A nanobody against a Flavobacteriaceae N-acetyltransferase

The surface our nanobody covers has two parts: helical segments carrying several hydrophobic side chains, and a loop rich in aspartate. It belongs to an N-acetyltransferase from Flavobacteriaceae. Every structure and binding effect here is a computed guess, presumably reasonable, but never measured.

Here is the target: MKKESNYTIKQISSVKTYIVRHPVLREGRPIEDCAFDNDDLETTLHFGLYTNNDLVGVATFLLNNNQLFSETNQYQLRGMGVLKSHQGFGFGDSLLQYGEQQIKLKDGALIWFNAREIAIGFYEKNNYQTIGDSFEIKGVGKHYVMYKKL

And here is the starting nanobody: QVQLVESGGGSVQAGGSLRLSCAASGRTSDILIMAWFRQAPGKERENVAVILVGVPLEYYAESVKGRFTISRDNAKNTVYLQMNSLKPEDTAVYYCAARLRNIGPSTRGPGSYYWGQGTQVTVSS

Folding the sequences together gives this model.
């Protein structure tokens, strides 16, 4: 595991997430395609992970209830990414754990998201579980709903 | 409301330069993105360059990379497009655009742009 002692995580603006969203999630597409629904709501939390003053990782948590769960105050994780040059340092784990702490402070009941099949292992290592069967998102591929009660 | 006023358009010979300016007024503190678009006769409006407010990130259409530079004067709420090595293909109406923070309670995709009136750029061979 690479050294991880030289990073900080802080809340950032929605457009600042584009520094990571674009190369990681929207490579080759117009910069405007980095915008997600609800990015600018006051309840939406964007976190950025910095090393050496460079933003290298992002995660977004938005207040959004999924009808699969009965709780109120559910948060949906979206836009998780770490720059390719900085993968393998545990930064994804750090971002996710930091976001979980912040949502607990806001009395969030659980975190859920639609995970690509290839990412399930990462989230299971962080104690997230699948619920229900896989489904297809047209143009994107096979997904599962994953969640963690807080 | 945001109002956008373009200036700096005109006629120039191929190989020349022009600098467009766009002054923003109104709800300028809510601006997240400023951009230049252009529309040539008979063509769809296309994105030329984008600058993010408070973020050191710019985007350029492939057709203008290396020739055009977008920049912003934070104190004056003004965005510029420096256009060098102009070609006849750059002839178009150039529009300044701004996207504001979408703070409503409802879900929306990318925010809508506010548009300026446009300024004509004509590049003769």
């Amino acid at each position: 595991m690479k050294k991880e002692s030289n990073y900080t995580i802080k809340q950032i603006s929605s457009v600042k997430t584009y520094i990571v969203r674009h190369p990681v999630l929207r490579e080759g597409r117009p910069i405007e395609d980095c915008a997600f629904d609800n990015d600018d709501l006051e309840t939406t939390l964007h976190f950025g992970l910095y090393t050496n003053n460079d933003l290298v990782g992002v995660a977004t948590f938005l207040l959004n209830n999924n009808q699969l769960f009965s709780e109120t105050n559910q948060y949906q994780l979206r836009g998780m990414g770490v720059l390719k040059s900085h993968q393998g340092f545990g930064f994804g784990d750090s971002l996710l754990q930091y976001g979980e702490q912040q949502i607990k402070l806001k009395d969030g009941a659980l975190i859920w998201f639609n995970a690509r099949e290839i990412a399930i292992g990462f989230y299971e290592k962080n104690n997230y579980q699948t619920i229900g069967d896989s489904f297809e998102i047209k143009g994107v591929g096979k997904h599962y709903v994953m969640y963690k009660k807080l | 409301q945001v109002q956008l006023v373009e200036s700096g358009g005109g006629s120039v010979q191929a190989g020349g330069s022009l600098r467009l300016s766009c002054a923003a007024s109104g709800r300028t503190s809510d601006i997240l993105i400023m951009a230049w678009f252009r529309q040539a006769p008979g063509k769809e409006r296309e994105n030329v360059a984008v600058i993010l407010v408070g973020v050191p990130l710019e985007y350029y259409a492939e057709s203008v990379k290396g020739r055009f530079t977008i920049s912003r004067d934070n104190a004056k709420n003004t965005v510029y497009l420096q256009m060098n090595s102009l070609k006849p293909e750059d002839t178009a109406v150039y529009y300044c655009a701004a996207r504001l923070r979408n703070i409503g309670p409802s879900t929306r995709g990318p925010g809508s742009y506010y548009w300026g009136q446009g300024t004509q750029v004509t590049v003769s061979s």

Numbering runs sequentially along each chain, without an antibody scheme. At the start, the binder's CDR1 and CDR2 loops rest on the target's helical Val15, Lys16, Tyr18, Ile19 and Ile31, while CDR3 hydrogen-bonds to target Tyr18, Glu32, Asp37, Asn38 and Asp40. All changes are in the binder, and each variant is built on and compared with the best design so far, the template.

We begin with Val50 to Arg and Gly104 to Val. Val50 rests against target Ile31, and Gly104 grazes target Leu41. Following these changes, the complex is predicted to be less stable. No reliable binding position emerges. A long, charged arginine may suit the isoleucine poorly, though either change could be responsible.

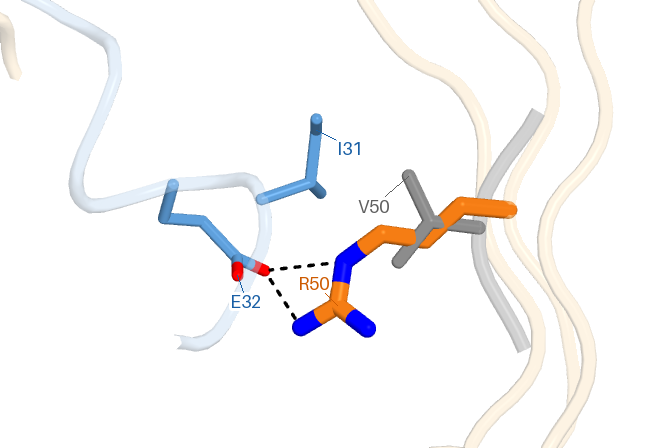
Val50 to Arg beside target Ile31 and Glu32, with the old side chain gray, the new one orange and target residues blue. These views use one predicted model apiece and draw its polar contacts as dashes; a bond that most other predictions lack is treated as absent in the text.

Next come Ile103 to Thr and Gly104 to Arg, whose original residues just brush target Asp40 and Leu41, respectively. The predicted verdict is stabilizing, and this becomes the template. Both new residues remain peripheral, but binder Pro105 now meets target Leu41 and binder Ser106 gains a backbone hydrogen bond to target Asn38, which binder Thr107 no longer packs against. Perhaps the loop settles differently, or positive charge suits this acidic neighborhood.

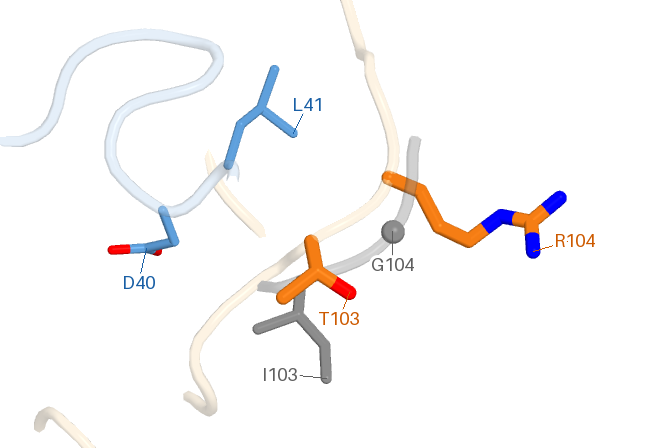
Ile103 to Thr and Gly104 to Arg, with target Asp40 and Leu41.

Now take Val50 to His and Pro110 to Phe. The valine sits on target Ile31, the proline on target Ala35. The prediction flags a large possible affinity loss. The binder cannot be placed with confidence, and one or both aromatic rings may be too bulky for these sites.

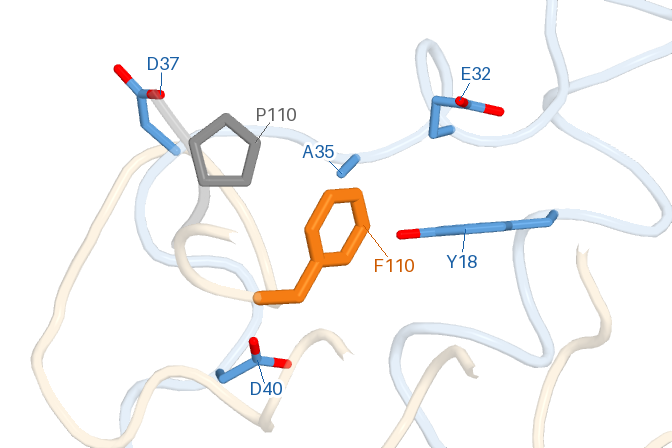
Pro110 to Phe, overlaid on the template's pose, near target Glu32, Ala35 and Asp37.

Another variant combines Tyr59 to Ile with Asn102 to Tyr. Tyr59 leans on target Ile31, and Asn102 has a backbone hydrogen bond to target Asp40. With these changes, the modelled complex is less stable. Both contacts survive, so they do not explain the loss.

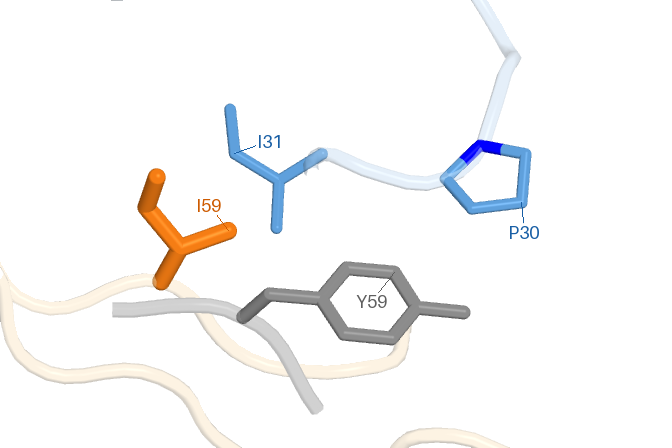
Tyr59 to Ile, with target Pro30 and Ile31.

Consider Arg99 to Phe with Arg108 to Pro. Arg99 hydrogen-bonds to target Tyr18, while Arg108 skims target Asp37. The computed verdict is stabilizing, and both changes join the template. Phe99 lies against target Glu32 and Ala35, and Pro108 has no consistent partner. Binder Ile33 picks up target Glu32, binder Leu52 picks up target Val15, and binder Arg101 forms a salt bridge with target Asp40. These gains plausibly outweigh the backbone hydrogen bonds lost at binder Asn102, Ser106 and Gly109.

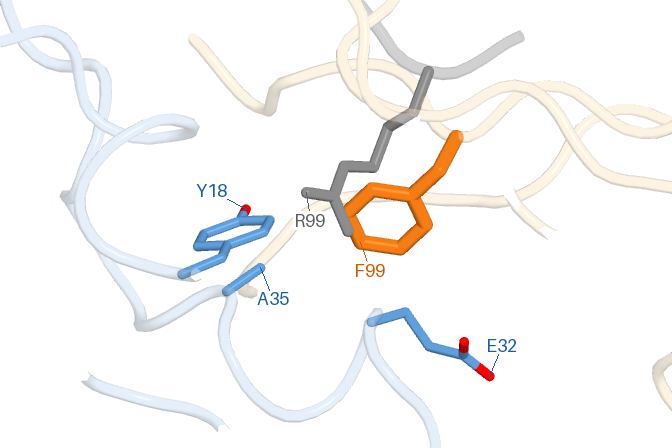
Arg99 to Phe, with target Tyr18, Glu32 and Ala35.

In CDR2, we have Leu52 to Gln and Leu57 to Ile. Leu52 covers target Val15 and Tyr18, and Leu57 meets target Ile19. The flag here is a possible steep drop in predicted affinity. There is no dependable pose to inspect, but polar glutamine may be a poor substitute on a hydrophobic patch.

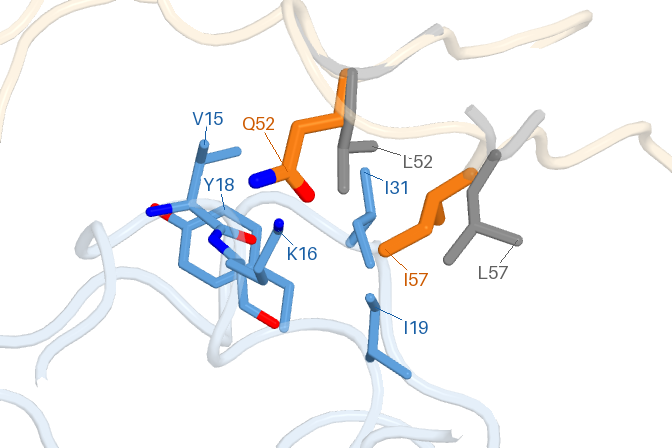
Leu52 to Gln and Leu57 to Ile, overlaid on the template's pose, near target Val15, Tyr18 and Ile19.

Then there is Val55 to Lys with Pro108 to Tyr. Val55 nestles among target Val15, Lys16 and Ile19, while Pro108 has no regular contact. After these changes, the complex is predicted to be far less stable. Its geometry is uncertain, but the lysine could sacrifice hydrophobic packing and repel target Lys16.

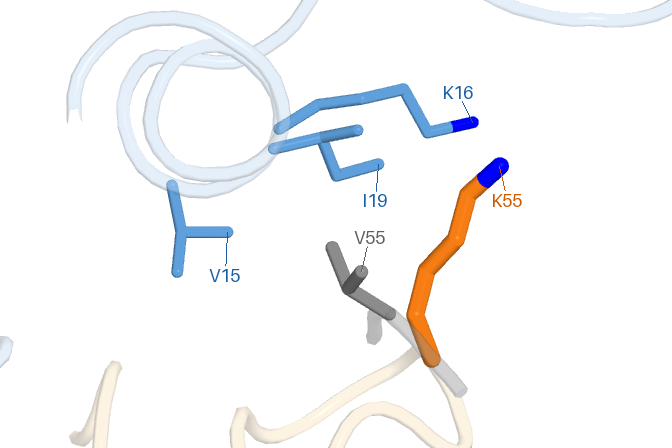
Val55 to Lys, overlaid on the template's pose, near target Val15, Lys16 and Ile19.

Our next pair is Gly109 to Tyr and Tyr113 to Asn. Gly109 grazes target Asp37 and Asn38, and Tyr113 both lies against and hydrogen-bonds to target Glu32. The predicted verdict is strongly destabilizing. No clear pose results. Asparagine may be too short to reach the glutamate, or the new tyrosine may crowd the target loop.

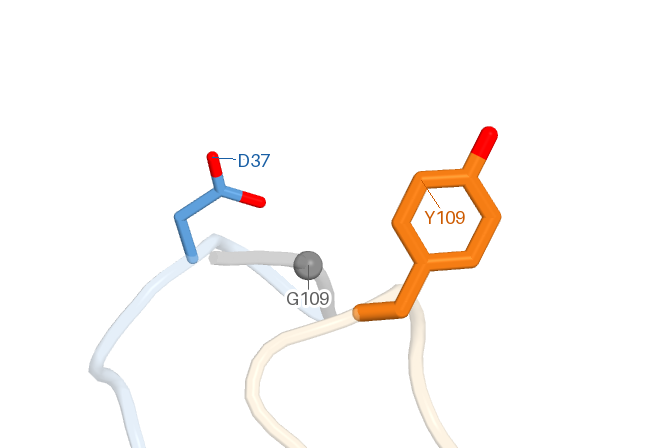
Gly109 to Tyr, overlaid on the template's pose, beside target Asp37.

Now we change Ile33 to Tyr and Pro110 to Ile. Ile33 contacts target Ile31 and Glu32, and Pro110 contacts target Ala35 and Phe36. This pair is flagged for a large possible loss of computed affinity. The binder's placement is unresolved. Tyrosine might overfill its site, and losing proline's ring might loosen CDR3.

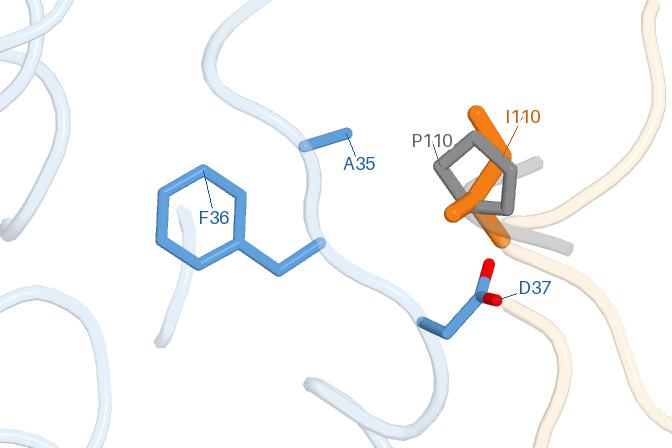
Pro110 to Ile, with target Ala35, Phe36 and Asp37.

What about Gly109 to Ala with Pro110 to Lys? The glycine brushes target Asp37 and Asn38, and the proline rests on target Ala35 and Phe36. Following these changes, the modelled complex is about equally stable, and the template stays. Ala109 now presses on target Asp37, while Lys110 keeps target Ala35 but loses Phe36, so gain and loss may cancel.

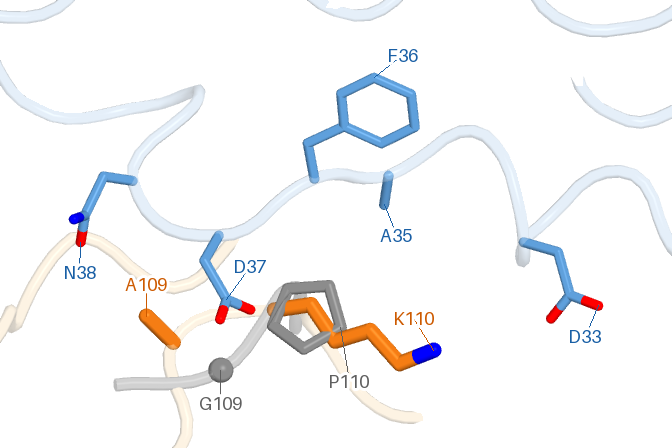
Pro110 to Lys and Gly109 to Ala, with target Ala35, Phe36, Asp37 and Asn38.

Take Pro108 to Asp with Tyr113 to Met. Pro108 lacks a lasting partner, whereas Tyr113 holds target Glu32. The computed verdict is heavily destabilizing. Without a trustworthy pose, we can only infer why: methionine lacks the hydrogen-bonding hydroxyl, and aspartate brings negative charge toward an acidic loop.

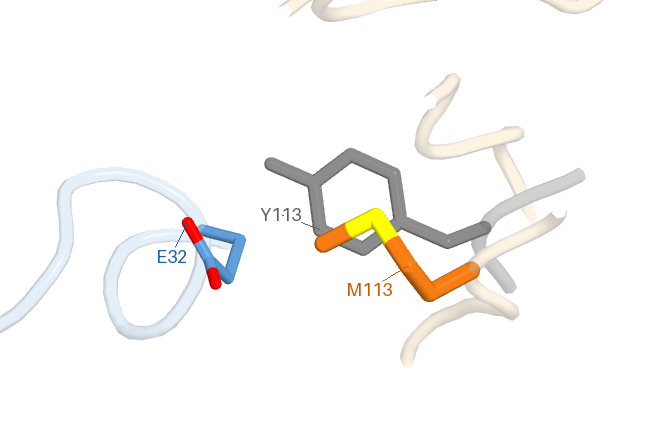
Tyr113 to Met, with target Glu32.

We turn to Leu32 to Lys and Thr107 to Ala. In this template, Leu32 only skims target Ser14, Val15, Tyr18 and Asp40, and Thr107 has no persistent contact. The prediction flags a possible affinity gain, and both changes are carried forward. Lys32 hydrogen-bonds to target Tyr18 and lies against target Asp40 in a salt bridge, while binder Asn102 regains its backbone bond to that aspartate. Ala107 still has no partner, so the lysine is the likelier cause, although it is never tested alone.

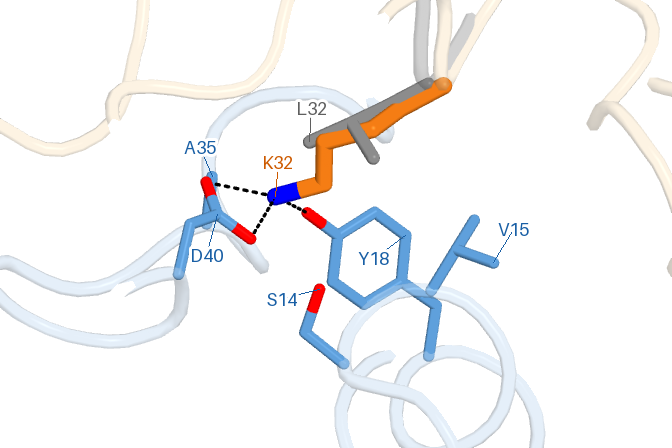
Leu32 to Lys, with target Ser14, Val15, Tyr18 and Asp40.

Next are Leu52 to Phe and Tyr113 to Phe. The leucine sits on target Val15 and Tyr18, and the tyrosine bonds to target Glu32. With both replaced, the complex is expected to be much less stable. No convincing arrangement is found. These changes look conservative, yet added bulk at 52 or the missing hydroxyl at 113 could each be costly.

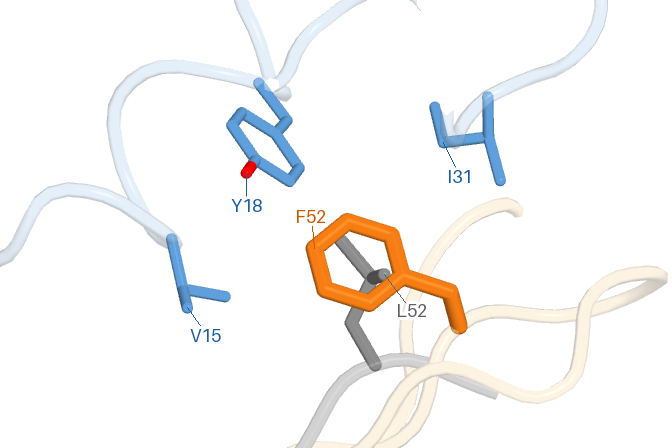
Leu52 to Phe, with target Val15, Tyr18 and Ile31.

Here we have Phe99 to Lys and Pro110 to Gly. Phe99 covers target Glu32 and Ala35, and Pro110 covers target Ala35 and Phe36. The modelled verdict is sharply destabilizing. Lys99 hardly reaches Glu32, and Gly110 hardly reaches Ala35. Binder Lys32 and Ile33 lose contacts too, including the hydrogen bond to target Tyr18. New contacts with target His22 and Asn38 apparently cannot make up for this.

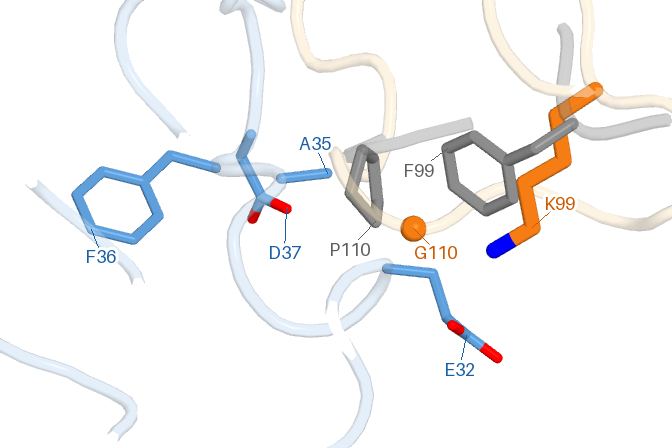
Pro110 to Gly and Phe99 to Lys, with target Glu32, Ala35 and Phe36.

Back in CDR2, we change Val50 to Met and Gly54 to Tyr. Val50 meets target Ile31, and Gly54 grazes target Lys16. The flag is a possible loss of predicted affinity. Met50 only brushes target Ile31 and Glu32, and Tyr54 finds no steady partner. Binder Leu52 gains target Ile31, but binder Tyr113 loses its hydrogen bond to target Glu32, suggesting a disturbed local fit.

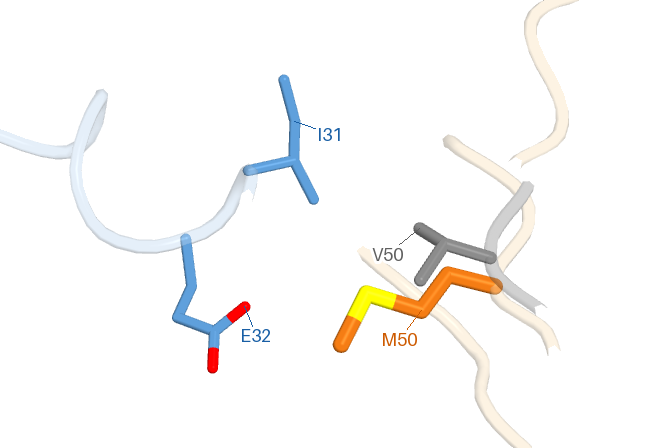
Val50 to Met, with target Ile31 and Glu32.

Now consider Val50 to Ile and Thr103 to Lys. Val50 rests on target Ile31, and Thr103 by now rests on target Asp40. Following these changes, the computed complex is far less stable. Ile50 keeps its contact, while Lys103 merely skims target Asp40 and Leu41. That looser packing may contribute, but hardly explains so large a loss.

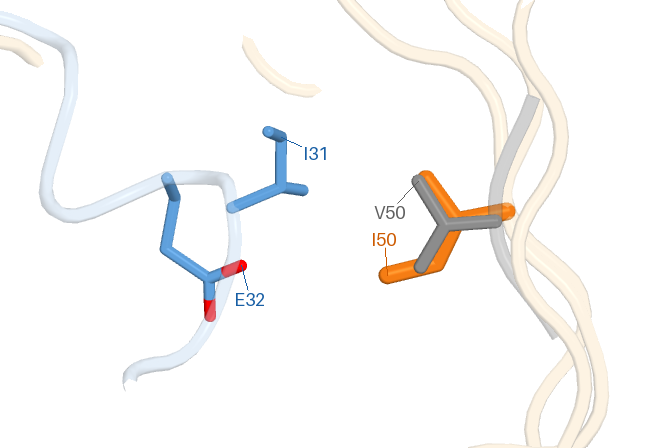
Val50 to Ile, with target Ile31 and Glu32.

Another pair is Val55 to Thr and Pro110 to Trp. Val55 touches target Val15, Lys16 and Ile19, and Pro110 touches target Ala35 and Phe36. The predicted verdict is strongly destabilizing. Thr55 retains only target Lys16, and Trp110 just grazes target Asp37. Binder Leu57 and Tyr59 gain target Ile19 and His22, respectively, but binder Thr103 loses its packing on target Asp40. Lost hydrophobic contact at both changed sites is a plausible cause.

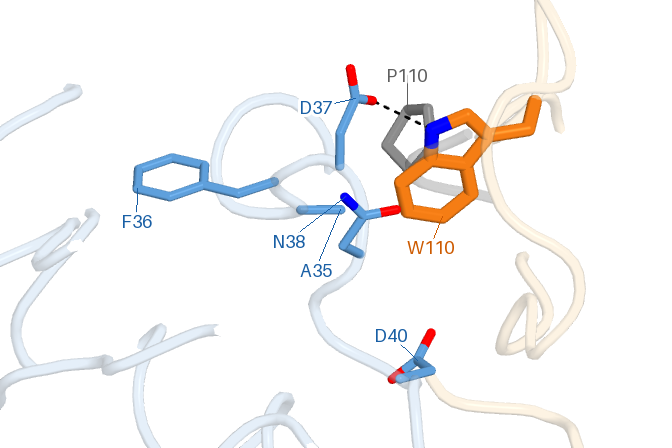
Pro110 to Trp, with the template overlaid on the variant's pose, near target Ala35, Phe36 and Asp37.

Take Leu52 to Lys with Pro108 to Asp. Leu52 lies on target Val15 and Tyr18, and in this template Pro108 lies against target Asn38. The prediction flags a large possible affinity loss. The binder has no well-defined position. Charge on the hydrophobic patch, or an acid beside the acidic loop, could account for it.

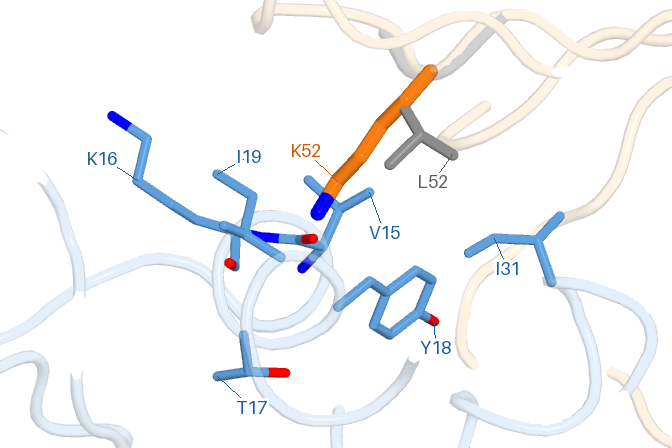
Leu52 to Lys, overlaid on the template's pose, near target Val15, Tyr18 and Ile19.

The best design overall carries Leu32 to Lys, Arg99 to Phe, Ile103 to Thr, Gly104 to Arg, Thr107 to Ala and Arg108 to Pro. It is predicted to bind far better than the start, with a confidently modelled interface.

Its sequence is: QVQLVESGGGSVQAGGSLRLSCAASGRTSDIKIMAWFRQAPGKERENVAVILVGVPLEYYAESVKGRFTISRDNAKNTVYLQMNSLKPEDTAVYYCAAFLRNTRPSAPGPGSYYWGQGTQVTVSS

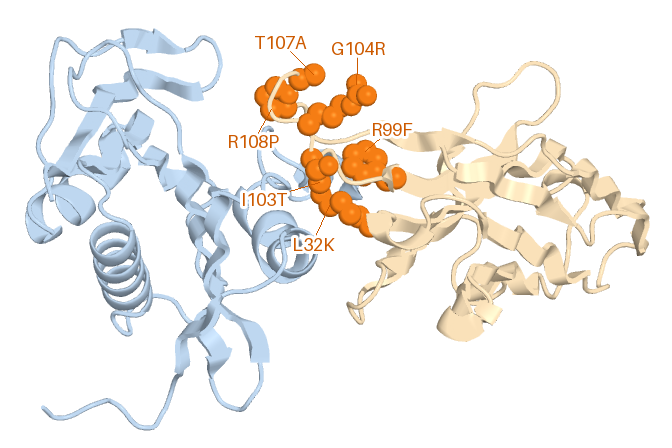
The final complex, with the target pale blue, the binder pale orange and side chains that differ from the start as orange spheres.

So what does this target want? Against its helical Val15, Tyr18, Ile19 and Ile31, the predictions favor modest aliphatic side chains: binder Val50, Leu52 and Val55. Around target Glu32, Ala35 and Phe36, they favor packing from binder Ile33, Phe99 and Pro110, plus a hydrogen-bonding tyrosine at 113. Proline at 110 is not essential, since lysine is tolerated alongside alanine at 109. At target Asp40, they favor a polar, positively charged group of partners: binder Lys32, Arg101, Asn102 and Thr103.

Because the changes come in pairs, advice on any one position is an inference. Still, the predictions argue against polarity or extra bulk at binder positions 50, 52 and 55, large rings at 110, aspartate at 108, and replacing Tyr113. Positive charge seems useful where it can reach an acid, but the predictions do not favor giving up good packing to get it.